Engineer: One phenylalanine on this target touches all three helices of our 63-residue minibinder. The target is mitochondrial succinate dehydrogenase assembly factor 2 from Trichinella: MSSLPNLLRKFYVNFRLFSSTTSYNPFREHKSSSLETKRARLLYQSKKRGILENDLILGKFYEEHVNSLTADDLNTYDQLINGEYSEWDIYYWITGKKTVPENLESNVMQMLKSYVKRMNLKKPSSS

The binder starts as: PSYADLKRFARYLAKAMGISLDSIYDLHFILFPGEVEFSEEGEREAEINKELFEELMEAFLNQ

A model of the two together, with the target as the first chain:
Amino acid sequence: MSSLPNLLRKFYVNFRLFSSTTSYNPFREHKSSSLETKRARLLYQSKKRGILENDLILGKFYEEHVNSLTADDLNTYDQLINGEYSEWDIYYWITGKKTVPENLESNVMQMLKSYVKRMNLKKPSSS
Amino acid sequence: PSYADLKRFARYLAKAMGISLDSIYDLHFILFPGEVEFSEEGEREAEINKELFEELMEAFLNQ
Repeated sequence: MSSLPNLLRKFYVNFRLFSSTTSYNPFREHKSSSLETKRARLLYQSKKRGILENDLILGKFYEEHVNSLTADDLNTYDQLINGEYSEWDIYYWITGKKTVPENLESNVMQMLKSYVKRMNLKKPSSS
Repeated sequence: PSYADLKRFARYLAKAMGISLDSIYDLHFILFPGEVEFSEEGEREAEINKELFEELMEAFLNQ
């Protein structure tokens, strides 16, 4: 039977074996490679948002800034793009169309807003 | 499945397994883009986990 609880048990057992036979182990306290994995994962996730506007803004922002983001910045960015926020809320926050909630104010949020302003200043204007 | 569907499933799975949401996303990234090199045994286990991850996500989203 392929019920959700049965599939979860199967997955858990095989996940534990996978963790023991590879370098990936989320149950270990010291995962020095996990920061490198997080950096690569966030690049992948920044480009696959599901609305074109965010694919481009977040993808290009992350490519440009990844080397200047601290571990705390990366954690904050991860919580933003993988949190319980719609892509449209993220878009409206980083473009300045909505006030950023106080709990989301951060260095990375300011960097995102600044990046969007720079992108807008590069657009041709009609006159 | 959409990125929003993956986010819903990842939160479920993190709670169900008692590990962080970060760990679920790292697992998904390790299993699916295919840039991580594994030993022969590791590749076999990765394919099993990939199939189960997909089956479990489908079951979750279709319940």

Analyst: That is target F11, on a hydrophobic helix beside a more polar surface. All structures and effects here come from comparing computed models of the interface, not from measurement. Changes are always to the binder, and each design builds on the parent, the best so far.

Engineer: If we swap in L27->M and F60->M, does the binder hold on any differently?

Analyst: Yes, it is predicted to lose some hold, so the parent stays. M27 keeps target F11 and F15 but loses target F18 and Y24, and position 60 gives up a marginal contact. Branched leucine may fill this aromatic patch better than methionine.

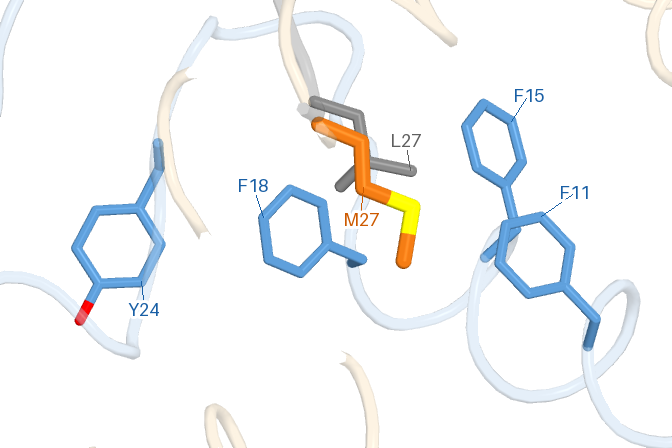
L27->M beside target F11, F15, F18 and Y24, with the old side chain gray, the new one orange and target residues blue. Throughout, dashed lines are the polar contacts of just the one model drawn; the text follows the consensus of the predictions, so the two can differ.

Engineer: Good or bad for binding: D22->E with E45->Q?

Analyst: Good, by prediction, and both carry forward. E22 keeps the salt bridges to target K38 and R41 and adds a hydrogen bond to target S32, plausibly through its longer reach. Binder Q45 packs as before, and neither change is isolated.

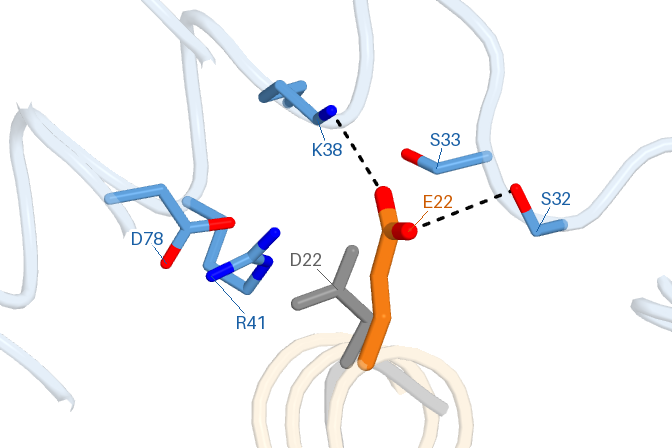
D22->E with target S32, S33, K38, R41 and D78.

Engineer: Does A4->D with M17->F make this a weaker binder?

Analyst: No, a stronger one in the model, and it becomes the parent. F17 retains target F11, Y12 and F15 and adds target L8, surroundings that suit a nonpolar ring. D4 meets target S86 and hydrogen-bonds to the backbone of target E87 despite their like charges, where alanine has no steady contact. Either change could explain the gain.

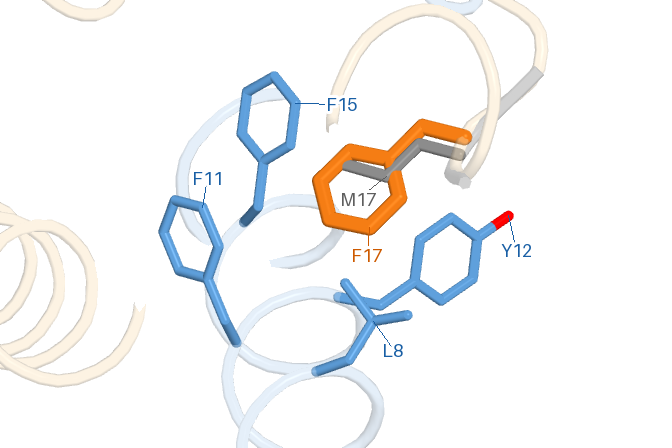
M17->F among target L8, F11, Y12 and F15.

Engineer: With D4->L and F17->W, is the hold any different?

Analyst: Yes, the predicted hold weakens. W17 touches the same residues as phenylalanine, but L4 loses aspartate's contacts, and binder K7 loses its salt bridge to target E87. That suggests a cost on the polar side.

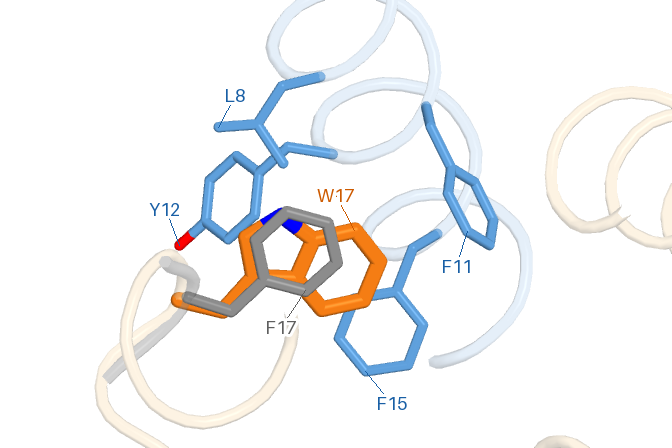
F17->W among target L8, F11, Y12 and F15.

Engineer: Is A16->V with F60->I good or bad?

Analyst: Very bad for predicted binding. I60 gains packing on target L4, but V16 only grazes target L8, where alanine sits snugly, and binder F17 loses target F15. Valine's branching may fit this helical position poorly.

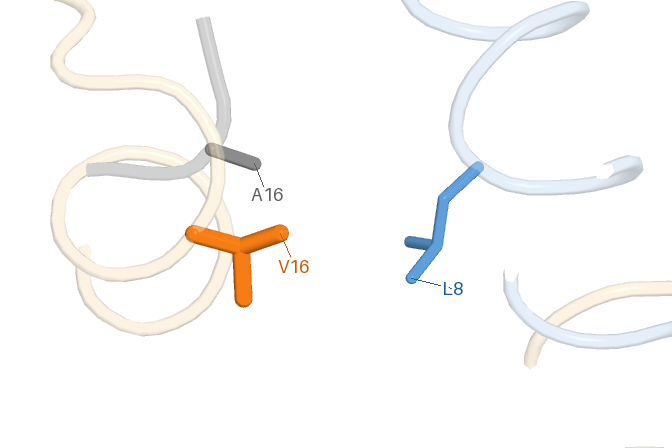
A16->V beside target L8.

Engineer: Do K7->Q and F32->K weaken binding?

Analyst: Yes, greatly, in the prediction. Neutral Q7 hydrogen-bonds to the backbone of target G83, but loses the salt bridge to target E87 and the backbone bond to target Y85. K32's added packing on target Y44 apparently cannot compensate.

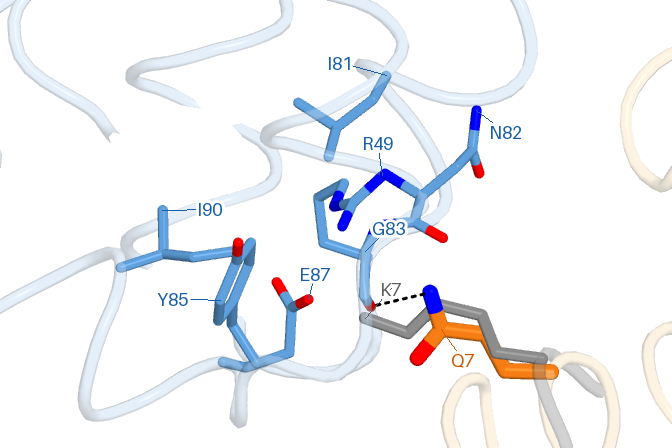
K7->Q with target N82, G83, Y85 and E87.

Engineer: If we put in N49->W and L52->R, does the grip change?

Analyst: Yes, the predicted grip is far poorer, and the binder cannot be placed reliably. In the parent, N49 hydrogen-bonds to the backbone of target N14 and F15, while L52 lies against target K10, F11 and N14. Bulk and positive charge probably disrupt this close fit.

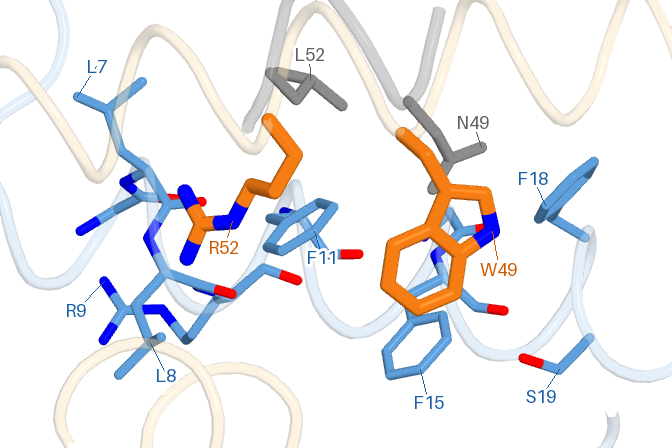
N49->W and L52->R laid onto the parent's pose, near target F11, N14, F15 and F18.

Engineer: Good or bad: K7->Q again, now with E55->N?

Analyst: Very bad, as modelled. Q7 merely brushes target I81, N82 and G83, and the shorter N55 nearly loses target L7. Two large losses sharing K7->Q suggest that lysine matters, though neither isolates it.

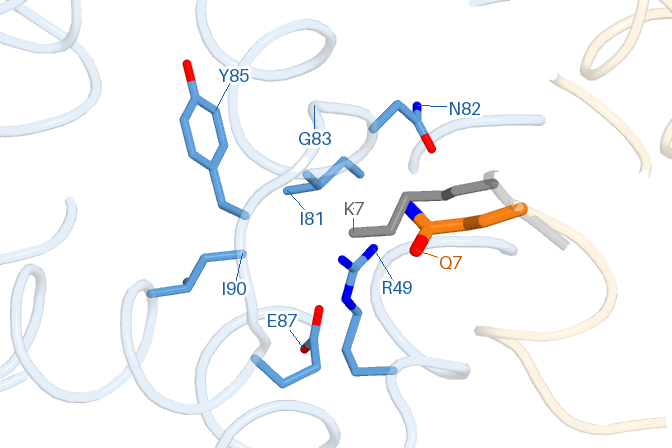
K7->Q with target I81, N82, G83 and E87.

Engineer: Does I30->Y with P33->G give a weaker binder?

Analyst: No, predicted binding is stronger, and both join the parent. Y30 keeps target F18 and Y24, perhaps benefiting from ring-to-ring packing. G33 largely lets go of target Y44 but may relax the loop, as binder E41 and Q45 regain target T21 and F18. The two contributions cannot be separated.

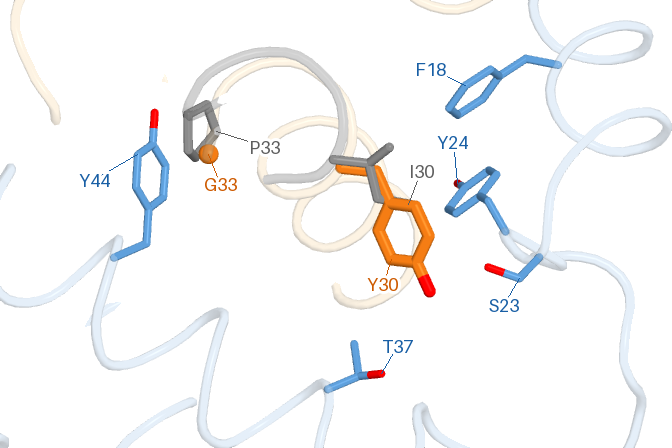
I30->Y and P33->G with target F18, Y24 and Y44.

Engineer: Do L13->F and F60->P alter the hold?

Analyst: Yes, the modelled hold falls sharply. Local contacts don't explain it: F13 still meets target F11, and position 60 still skims target L4. Proline may disturb the helix, and binder R11 loses its salt bridge to target E84.

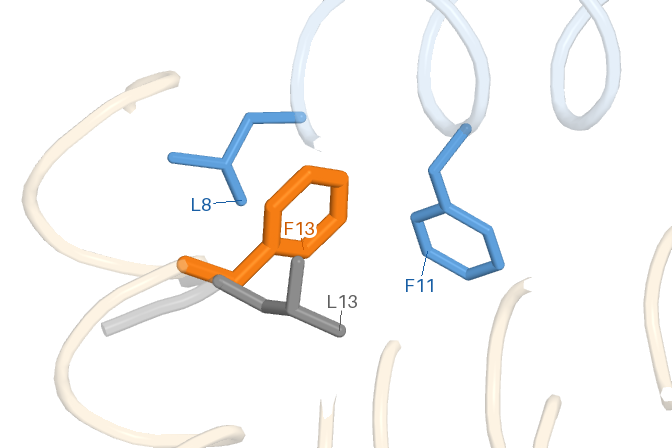
L13->F beside target L8 and F11.

Engineer: Is F32->M with F38->K good or bad for binding?

Analyst: Very bad, by prediction. M32 gains packing on target Y44, but K38 abandons target F18 and T22. A flexible, charged side chain is probably a poor substitute for the ring covering them.

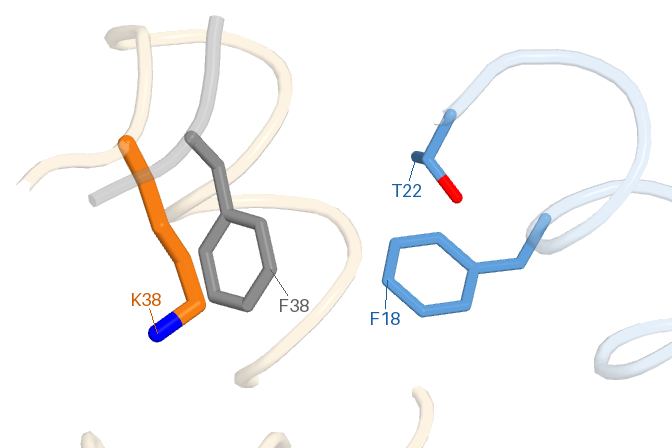
F38->K with target F18 and T22.

Engineer: Is the binder weaker with Y3->F and K7->Y?

Analyst: Yes, far weaker in the model. F3 still packs, but without the hydroxyl it loses hydrogen bonds to target Q45 and N82. Y7 rests on target G83 and E84 without lysine's salt bridge or backbone bonds. Packing alone seems insufficient here.

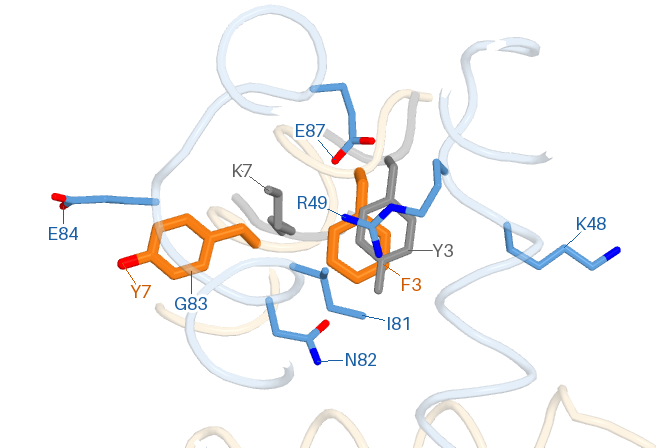
Y3->F and K7->Y with target R49, N82, G83, E84 and E87.

Engineer: If we swap in D4->E and F17->L, does it hold differently?

Analyst: Yes, it is expected to hold less well. E4 preserves aspartate's packing and backbone bond, whereas binder L17 no longer reaches target L8. The smaller side chain at 17 is the likelier cause.

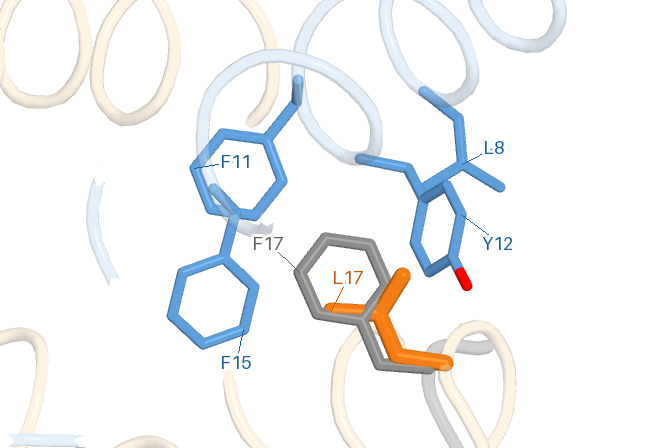
F17->L among target L8, F11, Y12 and F15.

Engineer: Good or bad: L31->W with A46->F?

Analyst: Very bad for computed binding. Both parent residues touch target F18. F46 stays there, but W31 shifts to target F11 and binder Y30 loses target F18, which suggests crowding around that ring.

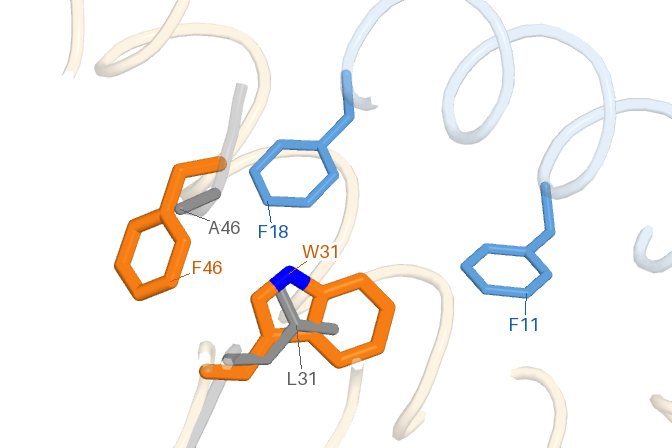
L31->W and A46->F with target F11 and F18.

Engineer: Do L27->F and F29->H make binding weaker?

Analyst: Yes, weaker, as predicted. Binder F27 adds target F11, and H29 keeps target A40, R41 and Y44, so local contacts offer no explanation. The cost may lie elsewhere: binder R11 loses its salt bridge, and contacts with target T21 and T22 disappear.

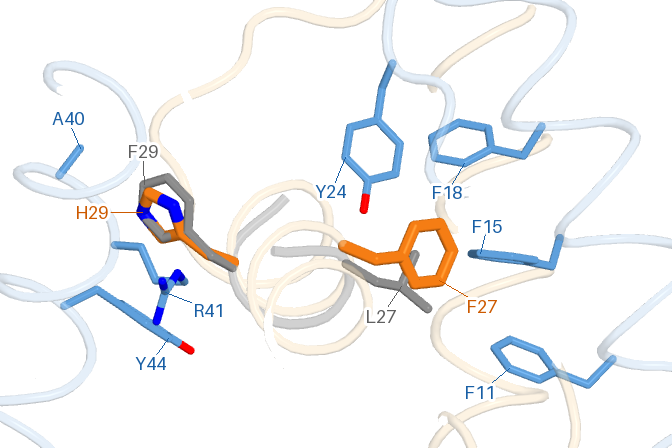
L27->F and F29->H with target F11, F15, F18, Y24, R41 and Y44.

Engineer: Does the grip differ with F29->L and N49->F?

Analyst: Yes, the predicted grip is much looser. L29 loses target A40. F49 packs among the target's phenylalanines but forfeits the backbone bonds to target N14 and F15. As with tryptophan, a ring seems unable to replace asparagine's polar fit, though each comes with a second change.

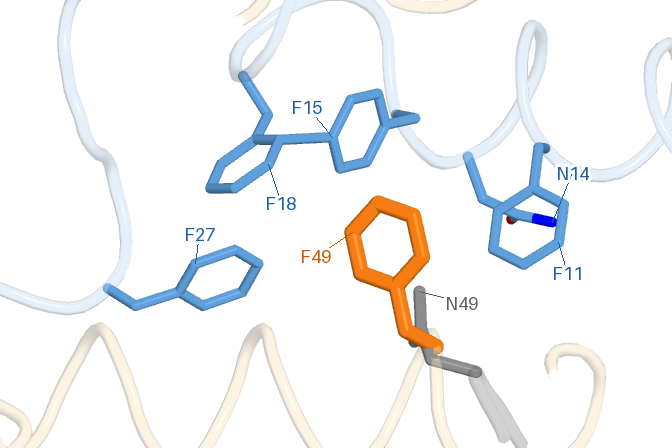
N49->F among target F11, N14, F15, F18 and F27.

Engineer: Are D4->A and I19->V good or bad together?

Analyst: Bad, in the prediction. A4 loses target S86 and E87. V19, one carbon smaller, keeps target F27 but loses target F15 and P26. Both side chains appear too short to reach their partners.

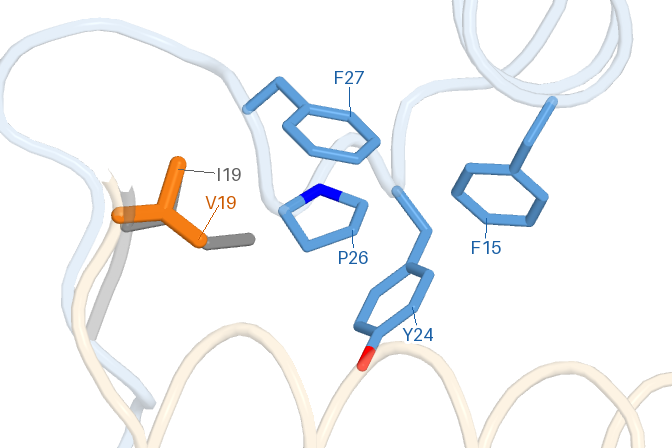
I19->V with target F15, Y24, P26 and F27.

Engineer: Does Y25->K with F60->L weaken the binder?

Analyst: Yes, predicted binding is far weaker, although L60 gains packing on target L4. Y25 lies against target R41 and N82, while K25 loses that packing and brings a positive charge near the arginine, probably causing repulsion.

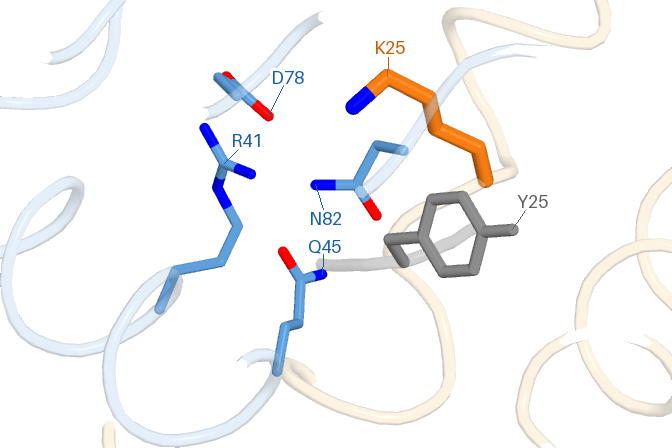
Y25->K with target R41, Q45, D78 and N82.

Engineer: With Y3->W and L56->K, does it hold on any differently?

Analyst: Yes, far less well by prediction, with no trustworthy bound arrangement. Lysine likely suits the nonpolar patch of target L4, L7, L8 and F11 poorly, and tryptophan lacks Y3's hydroxyl. Either could be responsible.

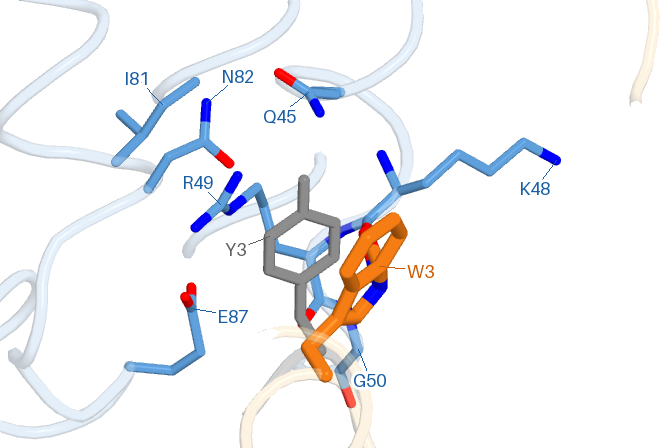
Y3->W with target Q45, R49, N82 and E87.

Engineer: Which design comes out best overall?

Analyst: The one carrying A4->D, M17->F, D22->E, I30->Y, P33->G and E45->Q. It is predicted to bind far better than the start, with a confidently modelled interface: PSYDDLKRFARYLAKAFGISLESIYDLHFYLFGGEVEFSEEGERQAEINKELFEELMEAFLNQ

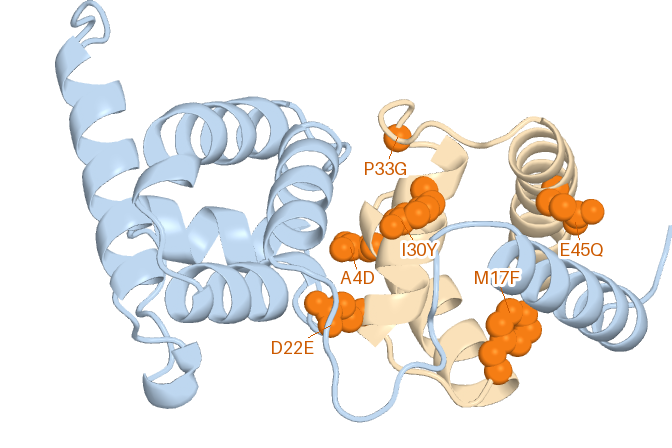
The whole final complex, target pale blue and binder pale orange, with side chains that differ from the start as orange spheres.

Engineer: So what does this target want from a binder?

Analyst: Since the changes come in pairs, single-position preferences are inferences. Along the target's hydrophobic helix and the following loop, the predictions favor fitted nonpolar or aromatic side chains: binder F17, I19, L27, Y30, L31, F38, L52 and L56. Between them they favor small A16 and A46, and N49 for its bonds to the target backbone.

On the polar surface, they favor hydrogen bonds from binder Y3 and D4, positive K7 near target E87, acidic E22 beside target K38 and R41, and the rings of binder Y25 and F29 against that arginine. They disfavor extra bulk around target F18, charges in the nonpolar patches, a positive charge beside target R41, and trading hydrogen bonds for packing alone.